User: The target is the bacterial toxin RelE: MSYSVETIENFEREAKRLKKKYKSLKAELSQLIDDLEKNPFQGVAIRDGFYKIRLGIRSKGKGKRSGARIITCVRVVDEIVYLVSIYDKSEQTDISHETLDRLLTELP

The starting design is a 78-residue minibinder: QPLLSGNEYLREVILRAPDGRTFPITVVVNPGAMTDSQKQELMRAGFNKLVKNGVSNADALEIVREKLKEEEARVRAQ

In silico complex, binder last:
């Protein structure tokens, strides 16, 4: 069995804003979701169960521009990967531990 | 060696690939029950070790799932 991928309200809100800004983002997110079902531990571990994934955004620009960052939370007992946050690297450098603590309260 | 606290100890867990090869990983556990952090690290380290050595993602997930169940039962018996 593979992992299921789910979202929380914070992610949905942030993704909605970025999809309006970057038309290709829906396709890039869809591919990442398919990949996460098979490899739930993608990205760099930032604390217990949280990972940060680099996501290229084709409509954002050309060359070596940074795209977005996606924060996931992996629940291994439930076999679920939660998408908890997405941010544009040009708008936000990183995510704070206080923000991760708040996002943790949104998880089931 | 990682720093250990409380009743934590290092344990070598042996992962067996479908072709019979074995791959050790070292995890931190404690008697009674594994913490969420310990479960996450076993799953992550085991998955990455297996995939790095050519095991398919699907097989790696299955192998580490079964190993986690074994380790949970083992520490619960302590």
């Amino acid at each position: 069995m593979s992992y299921s991928v789910e979202t929380i309200e914070n992610f949905e809100r942030e993704a909605k804003r970025l999809k309006k800004k970057y038309k290709s983002l829906k396709a890039e997110l869809s591919q990442l979701i398919d990949d996460l079902e098979k490899n739930p531990f993608q990205g760099v571990a930032i604390r217990d169960g949280f990972y940060k994934i680099r996501l290229g955004i084709r409509s954002k620009g050309k060359g070596k521009r940074s795209g977005a960052r996606i924060i996931t939370c992996v629940r291994v007992v439930d076999e679920i990967v939660y998408l908890v946050s997405i941010y544009d690297k040009s708008e936000q450098t990183d995510i704070s531990h206080e923000t991760l603590d708040r996002l943790l309260t949104e998880l089931p | 060696q990682p720093l250990l606290s409380g009743n934590e100890y290092l344990r070598e867990v042996i992962l067996r690939a479908p072709d019979g090869r074995t791959f050790p990983i070292t995890v931190v556990v404690n008697p009674g029950a594994m913490t969420d952090s310990q479960k996450q690290e076993l799953m992550r380290a085991g998955f990455n070790k297996l995939v790095k050595n050519g095991v398919s993602n699907a097989d790696a997930l299955e192998i580490v799932r079964e190993k986690l169940k074994e380790e949970e039962a083992r520490v619960r018996a302590q």

How does it sit on the target?

Expert: The structures and binding effects described here are all computed predictions, not measurements. The binder docks with two helices. On the first, Met43, Arg44 and Phe47 gather around target Phe41, while Gln40 hydrogen-bonds to the backbone of target Val74, and Ser37 to target Asp48. On the second, Asn57 hydrogen-bonds to the backbone of target Lys38, Leu61 rests against target Tyr3 and Pro40, and Arg65 forms a salt bridge with target Glu79. Each binder mutant is compared with the parent, meaning the best design so far.

User: What does threonine in place of Ile14 do?

Expert: Ile14 lies on the binder's first strand and has no lasting contact with RelE. The mutant ranks better and becomes the parent. Threonine makes no lasting contact either, so the interface does not explain the gain.

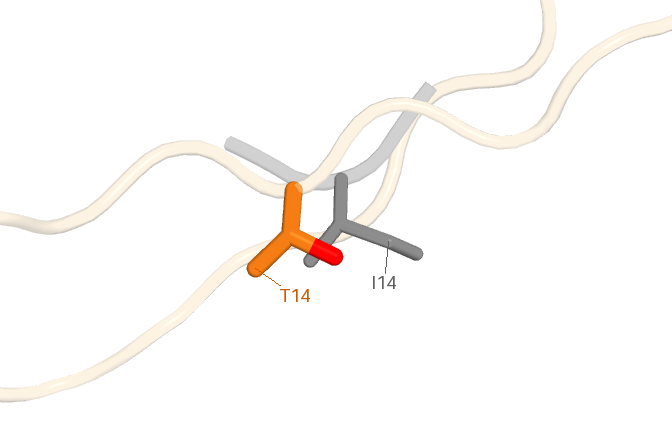
Threonine (orange) in place of Ile14 (gray), with no target residue (blue in close-ups) near enough to draw. These views use one predicted model apiece and draw its polar contacts as dashes; some don't hold up in repeat predictions, and the text doesn't count them.

User: And arginine in place of Asn57?

Expert: Asn57 leans on target Lys38 and hydrogen-bonds to its backbone. This mutant ranks far worse, and no reliable placement on the target emerges. Arginine is probably too long to keep that bond, and it brings positive charge near a lysine.

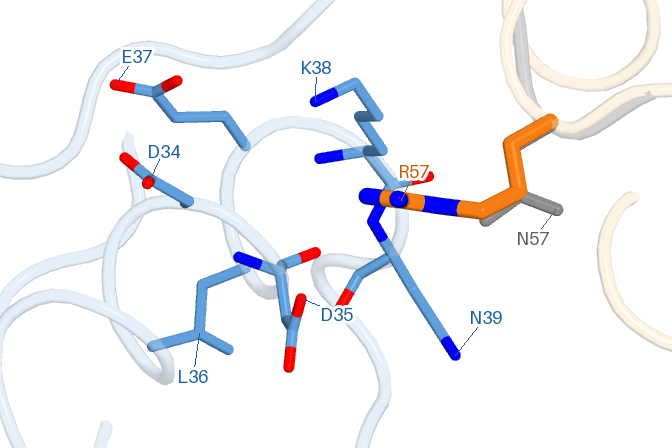
Arginine in place of Asn57, laid onto the parent's pose beside target residues Asp34 through Asn39.

User: What about aspartate in place of Ala58?

Expert: Ala58, on the second helix, only grazes target Met1. With aspartate the design ranks far worse. Its docking is uncertain, perhaps because a larger, charged group fits poorly so close to the target.

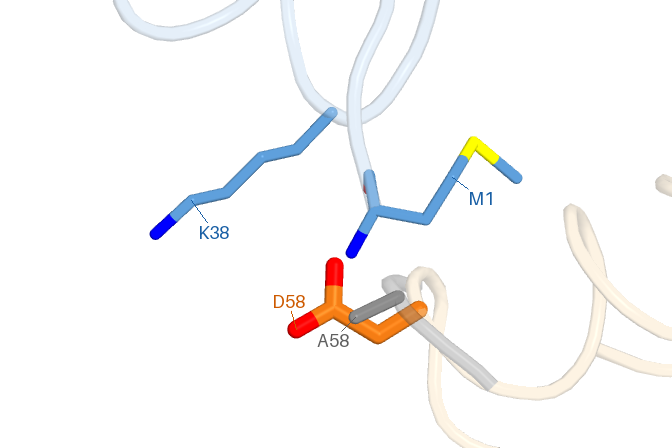
Aspartate in place of Ala58, with target Met1 and Lys38.

User: How does asparagine in place of Phe47 fare?

Expert: The Phe47 ring lies against target Asn39 and Phe41. The mutant ranks far worse and has no dependable bound arrangement. A small polar amide presumably cannot replace the ring's broad nonpolar face.

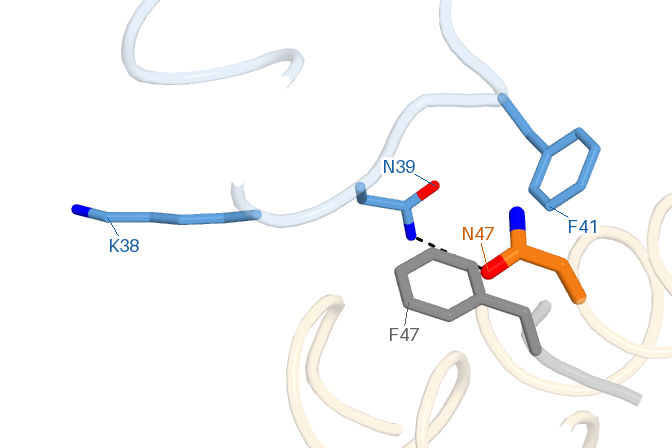
Asparagine in place of Phe47, with target Lys38, Asn39 and Phe41.

User: And tryptophan in place of Phe47?

Expert: Here a larger aromatic replaces the ring that meets target Asn39 and Phe41. It too ranks far worse, leaving the binder's position unresolved. Aromatic character alone seems insufficient, and the double ring may be too bulky.

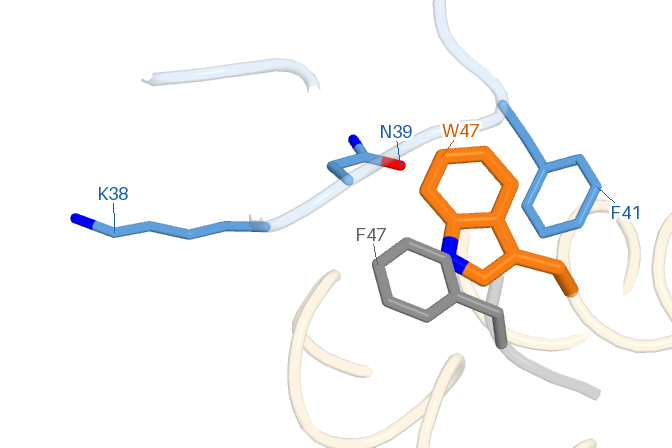
Tryptophan in place of Phe47, with target Lys38, Asn39 and Phe41.

User: What happens with alanine in place of Val64?

Expert: Val64 is on the second helix, without persistent target contact. The mutant ranks far better, so Ala64 joins Thr14 in the parent. Alanine has no persistent contact either, which leaves the cause open. A smaller side chain might let the helix settle differently and present its neighbors more favorably.

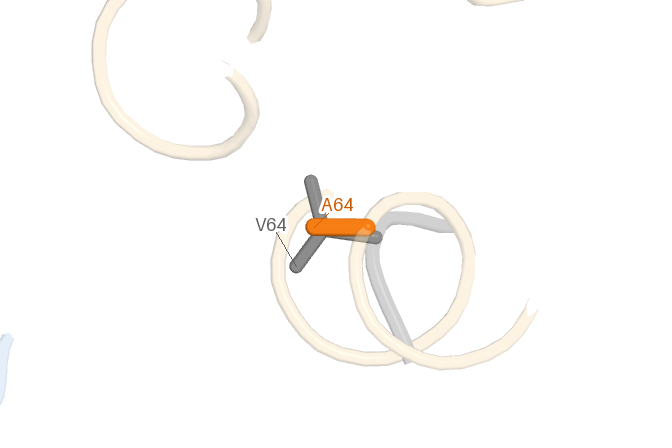
Alanine in place of Val64, with no target residue near enough to draw.

User: What about valine in place of Leu61?

Expert: In this parent, Leu61 nestles among target Met1, Ser2, Tyr3 and Pro40. Valine ranks far worse, with no trustworthy model of the complex. Though still nonpolar, it probably falls short of this patch, and its branching next to the backbone suits a helix less well.

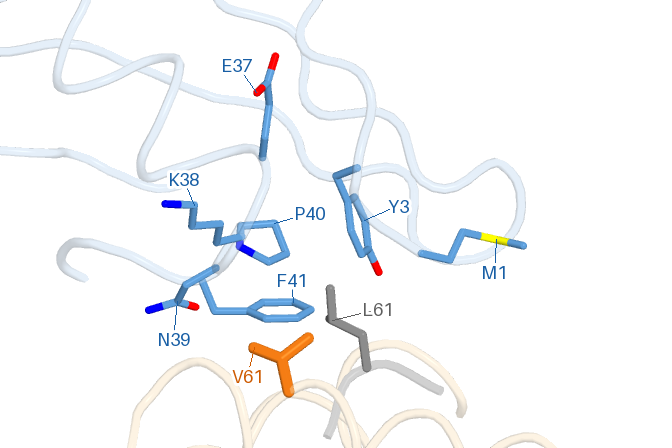
Valine in place of Leu61, with target residues including Met1, Tyr3 and Pro40.

User: How does methionine in place of Ala58 do?

Expert: Ala58 now sits against target Met1. The mutant ranks worse. Methionine reaches target Met1, Ser2 and Lys38, while binder Leu61 picks up Lys38 and binder Arg65 hydrogen-bonds to the Met1 backbone. However, binder Leu61, Glu62 and Arg65 lose their packing against Met1. The added bulk seems to disturb a better arrangement around the target's N-terminus.

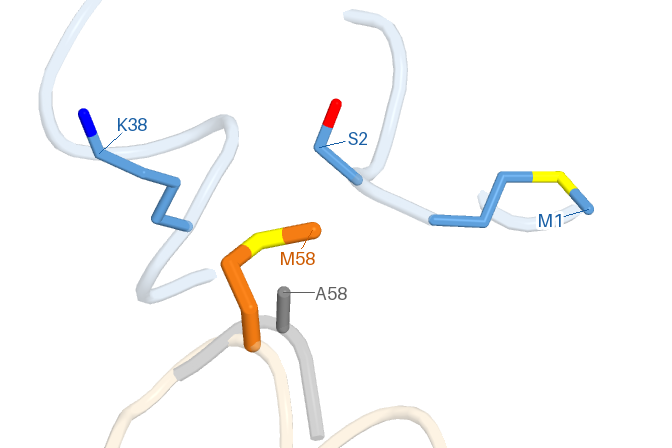
Methionine in place of Ala58, with target Met1, Ser2 and Lys38.

User: And isoleucine in place of Phe47?

Expert: Phe47 still covers target Asn39 and Phe41. Isoleucine ranks far worse and yields no convincing docked structure. Taken with asparagine and tryptophan, this suggests that the site needs phenylalanine's particular size and flat shape as well as its hydrophobicity.

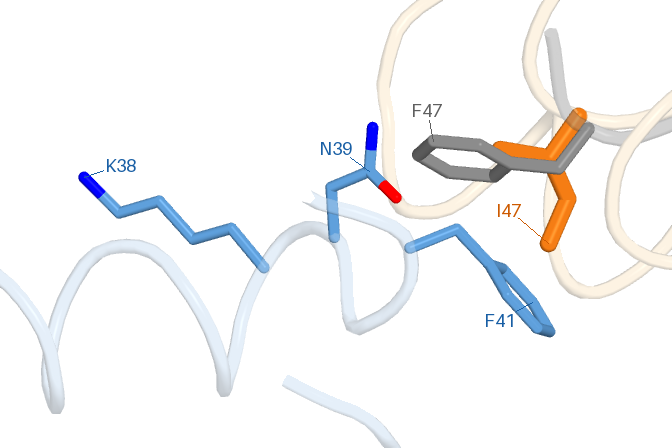
Isoleucine in place of Phe47, with target Lys38, Asn39 and Phe41.

User: What does proline in place of Asn57 do?

Expert: Asn57 touches target Lys38 and bonds to its backbone. The proline mutant ranks far worse. It still touches Lys38, but the hydrogen bond is gone, and binder Leu61 and Glu62 come away from target Met1. As with arginine, the likely problem is the loss of a short, well-placed hydrogen-bonding group.

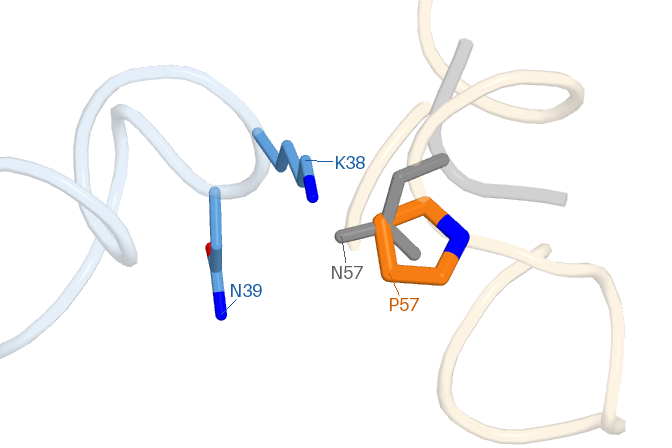
Proline in place of Asn57, with target Lys38 and Asn39.

User: What about alanine in place of Arg44?

Expert: Arg44, on the first helix, lies along target Phe41 and Tyr51. Trimmed to alanine, the design ranks worse. The Phe41 contact survives, but Tyr51 is out of reach, so the long side chain probably helps by covering that ring.

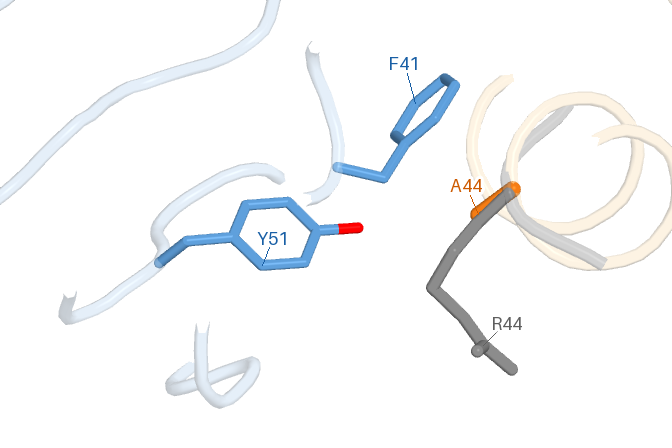
Alanine in place of Arg44, with target Phe41 and Tyr51.

User: And histidine in place of Gln40?

Expert: Gln40 bonds to the backbone of target Val74 and touches target Val76. This mutant ranks better, and His40 is carried forward. Histidine gives up the backbone bond, but hydrogen-bonds to target Tyr51 and fits against Phe41, Gly49, Tyr51, Val74 and Val76. A flat ring with polar nitrogens appears well suited to a largely nonpolar patch that offers a tyrosine hydroxyl.

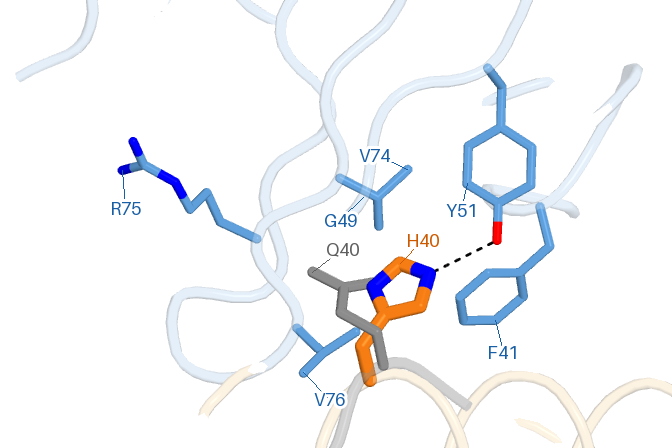
Histidine in place of Gln40, with target Phe41, Gly49, Tyr51 and Val74 through Val76.

User: On this parent, what does alanine in place of Arg44 do?

Expert: Arg44 still meets target Phe41 and Tyr51. This time the mutant ranks about the same, and the parent stays. Alanine keeps only Phe41, which binder Met43 now touches too. Binder His40 loses target Val76, and binder Ala58 loses a backbone hydrogen bond to target Met1. Since His40 engages Tyr51, it plausibly makes arginine's reach dispensable, so the cost of a mutation can depend on its neighbors.

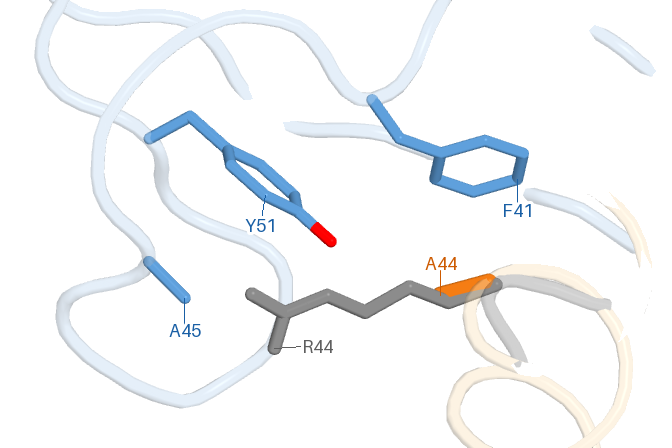
Alanine in place of Arg44, with target Phe41, Ala45 and Tyr51.

User: How about lysine in place of Arg44?

Expert: The side chain lying across target Phe41 and Tyr51 stays long and positive. The mutant ranks roughly level with the parent, which keeps arginine. Lysine touches the same rings, suggesting that arginine's guanidinium tip adds nothing special here.

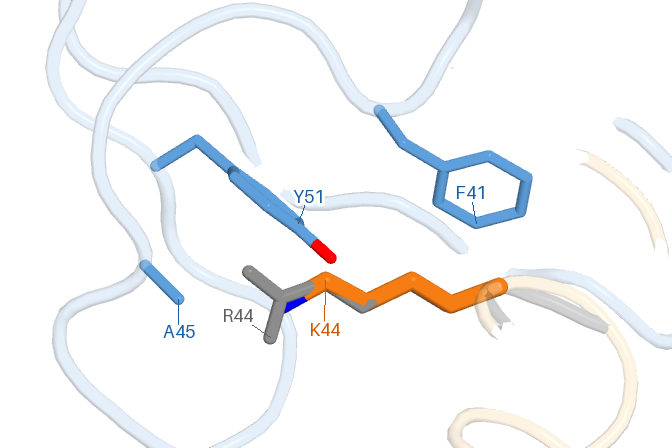
Lysine in place of Arg44, with target Phe41, Ala45 and Tyr51.

User: What happens with histidine in place of Leu61?

Expert: Leu61 presses against target Met1, Tyr3 and Pro40. Histidine ranks far worse. It keeps Met1 and Tyr3, and touches and hydrogen-bonds to target Glu79, but leaves Pro40. Target Met1 also loses its backbone bond with binder Ala58 and its packing with binder Glu62 and Arg65. The new polar bond apparently cannot repay the disrupted nonpolar fit.

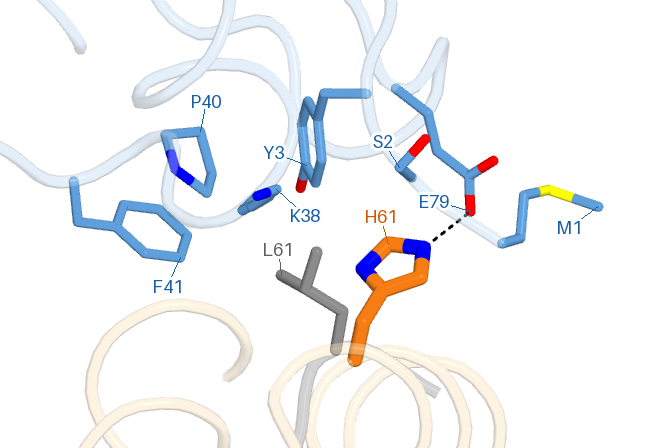
Histidine in place of Leu61, with target residues including Met1, Tyr3, Pro40 and Glu79.

User: And valine in place of Arg65?

Expert: Arg65 lies against target Met1 and Glu79, forming a salt bridge with the latter. The mutant ranks worse. Valine merely brushes Glu79, and the loss of both charge and reach probably accounts for the drop.

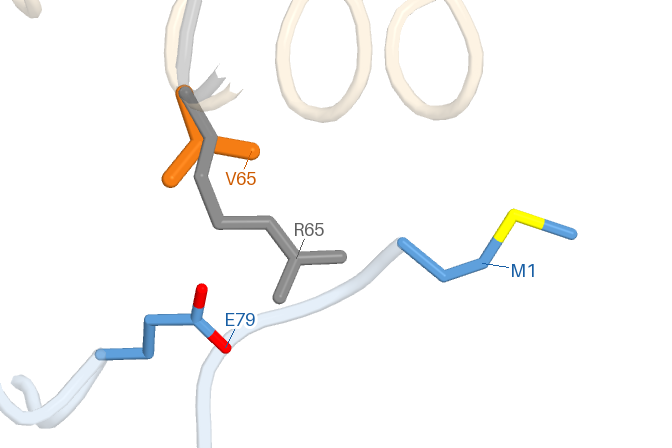
Valine in place of Arg65, with target Met1 and Glu79.

User: Which design is best overall, and what does this target want from a binder?

Expert: The best carries Thr14, His40 and Ala64, ranks far better than the start, and has a confidently predicted interface. Its sequence is: QPLLSGNEYLREVTLRAPDGRTFPITVVVNPGAMTDSQKHELMRAGFNKLVKNGVSNADALEIAREKLKEEEARVRAQ

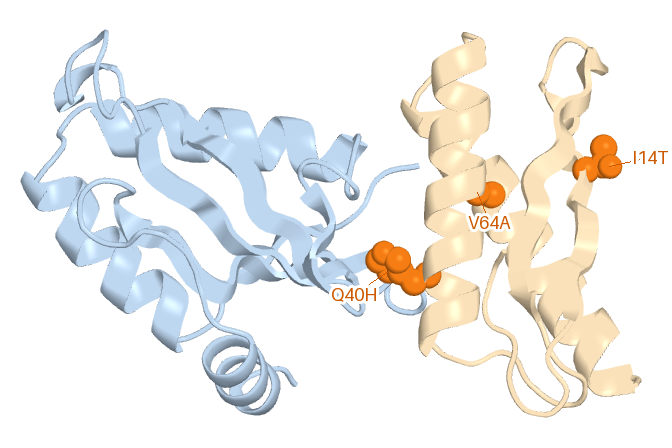
The whole complex, with RelE pale blue, the binder pale orange, and binder Thr14, His40 and Ala64 as orange spheres.

The predictions favor a first helix that covers target Phe41 and Tyr51. Binder position 47 calls for phenylalanine, with polar, branched and larger aromatic replacements all ranking far worse. Histidine at 40 combines packing with a hydrogen bond to Tyr51. Position 44 benefits from length when 40 is glutamine, but accepts lysine or alanine beside histidine.

On the second helix, they favor asparagine at 57 for the backbone of target Lys38, a small alanine at 58 beside target Met1, leucine at 61 against target Met1, Tyr3 and Pro40, and arginine at 65 to pair with target Glu79. They also favor alanine at 64 and threonine at 14, for reasons direct contacts do not reveal. They disfavor arginine or proline at 57, bulk or negative charge at 58, a shorter or polar residue at 61, and a short, uncharged one at 65. New contacts are not expected to strengthen binding if they come at the cost of the packing around target Met1.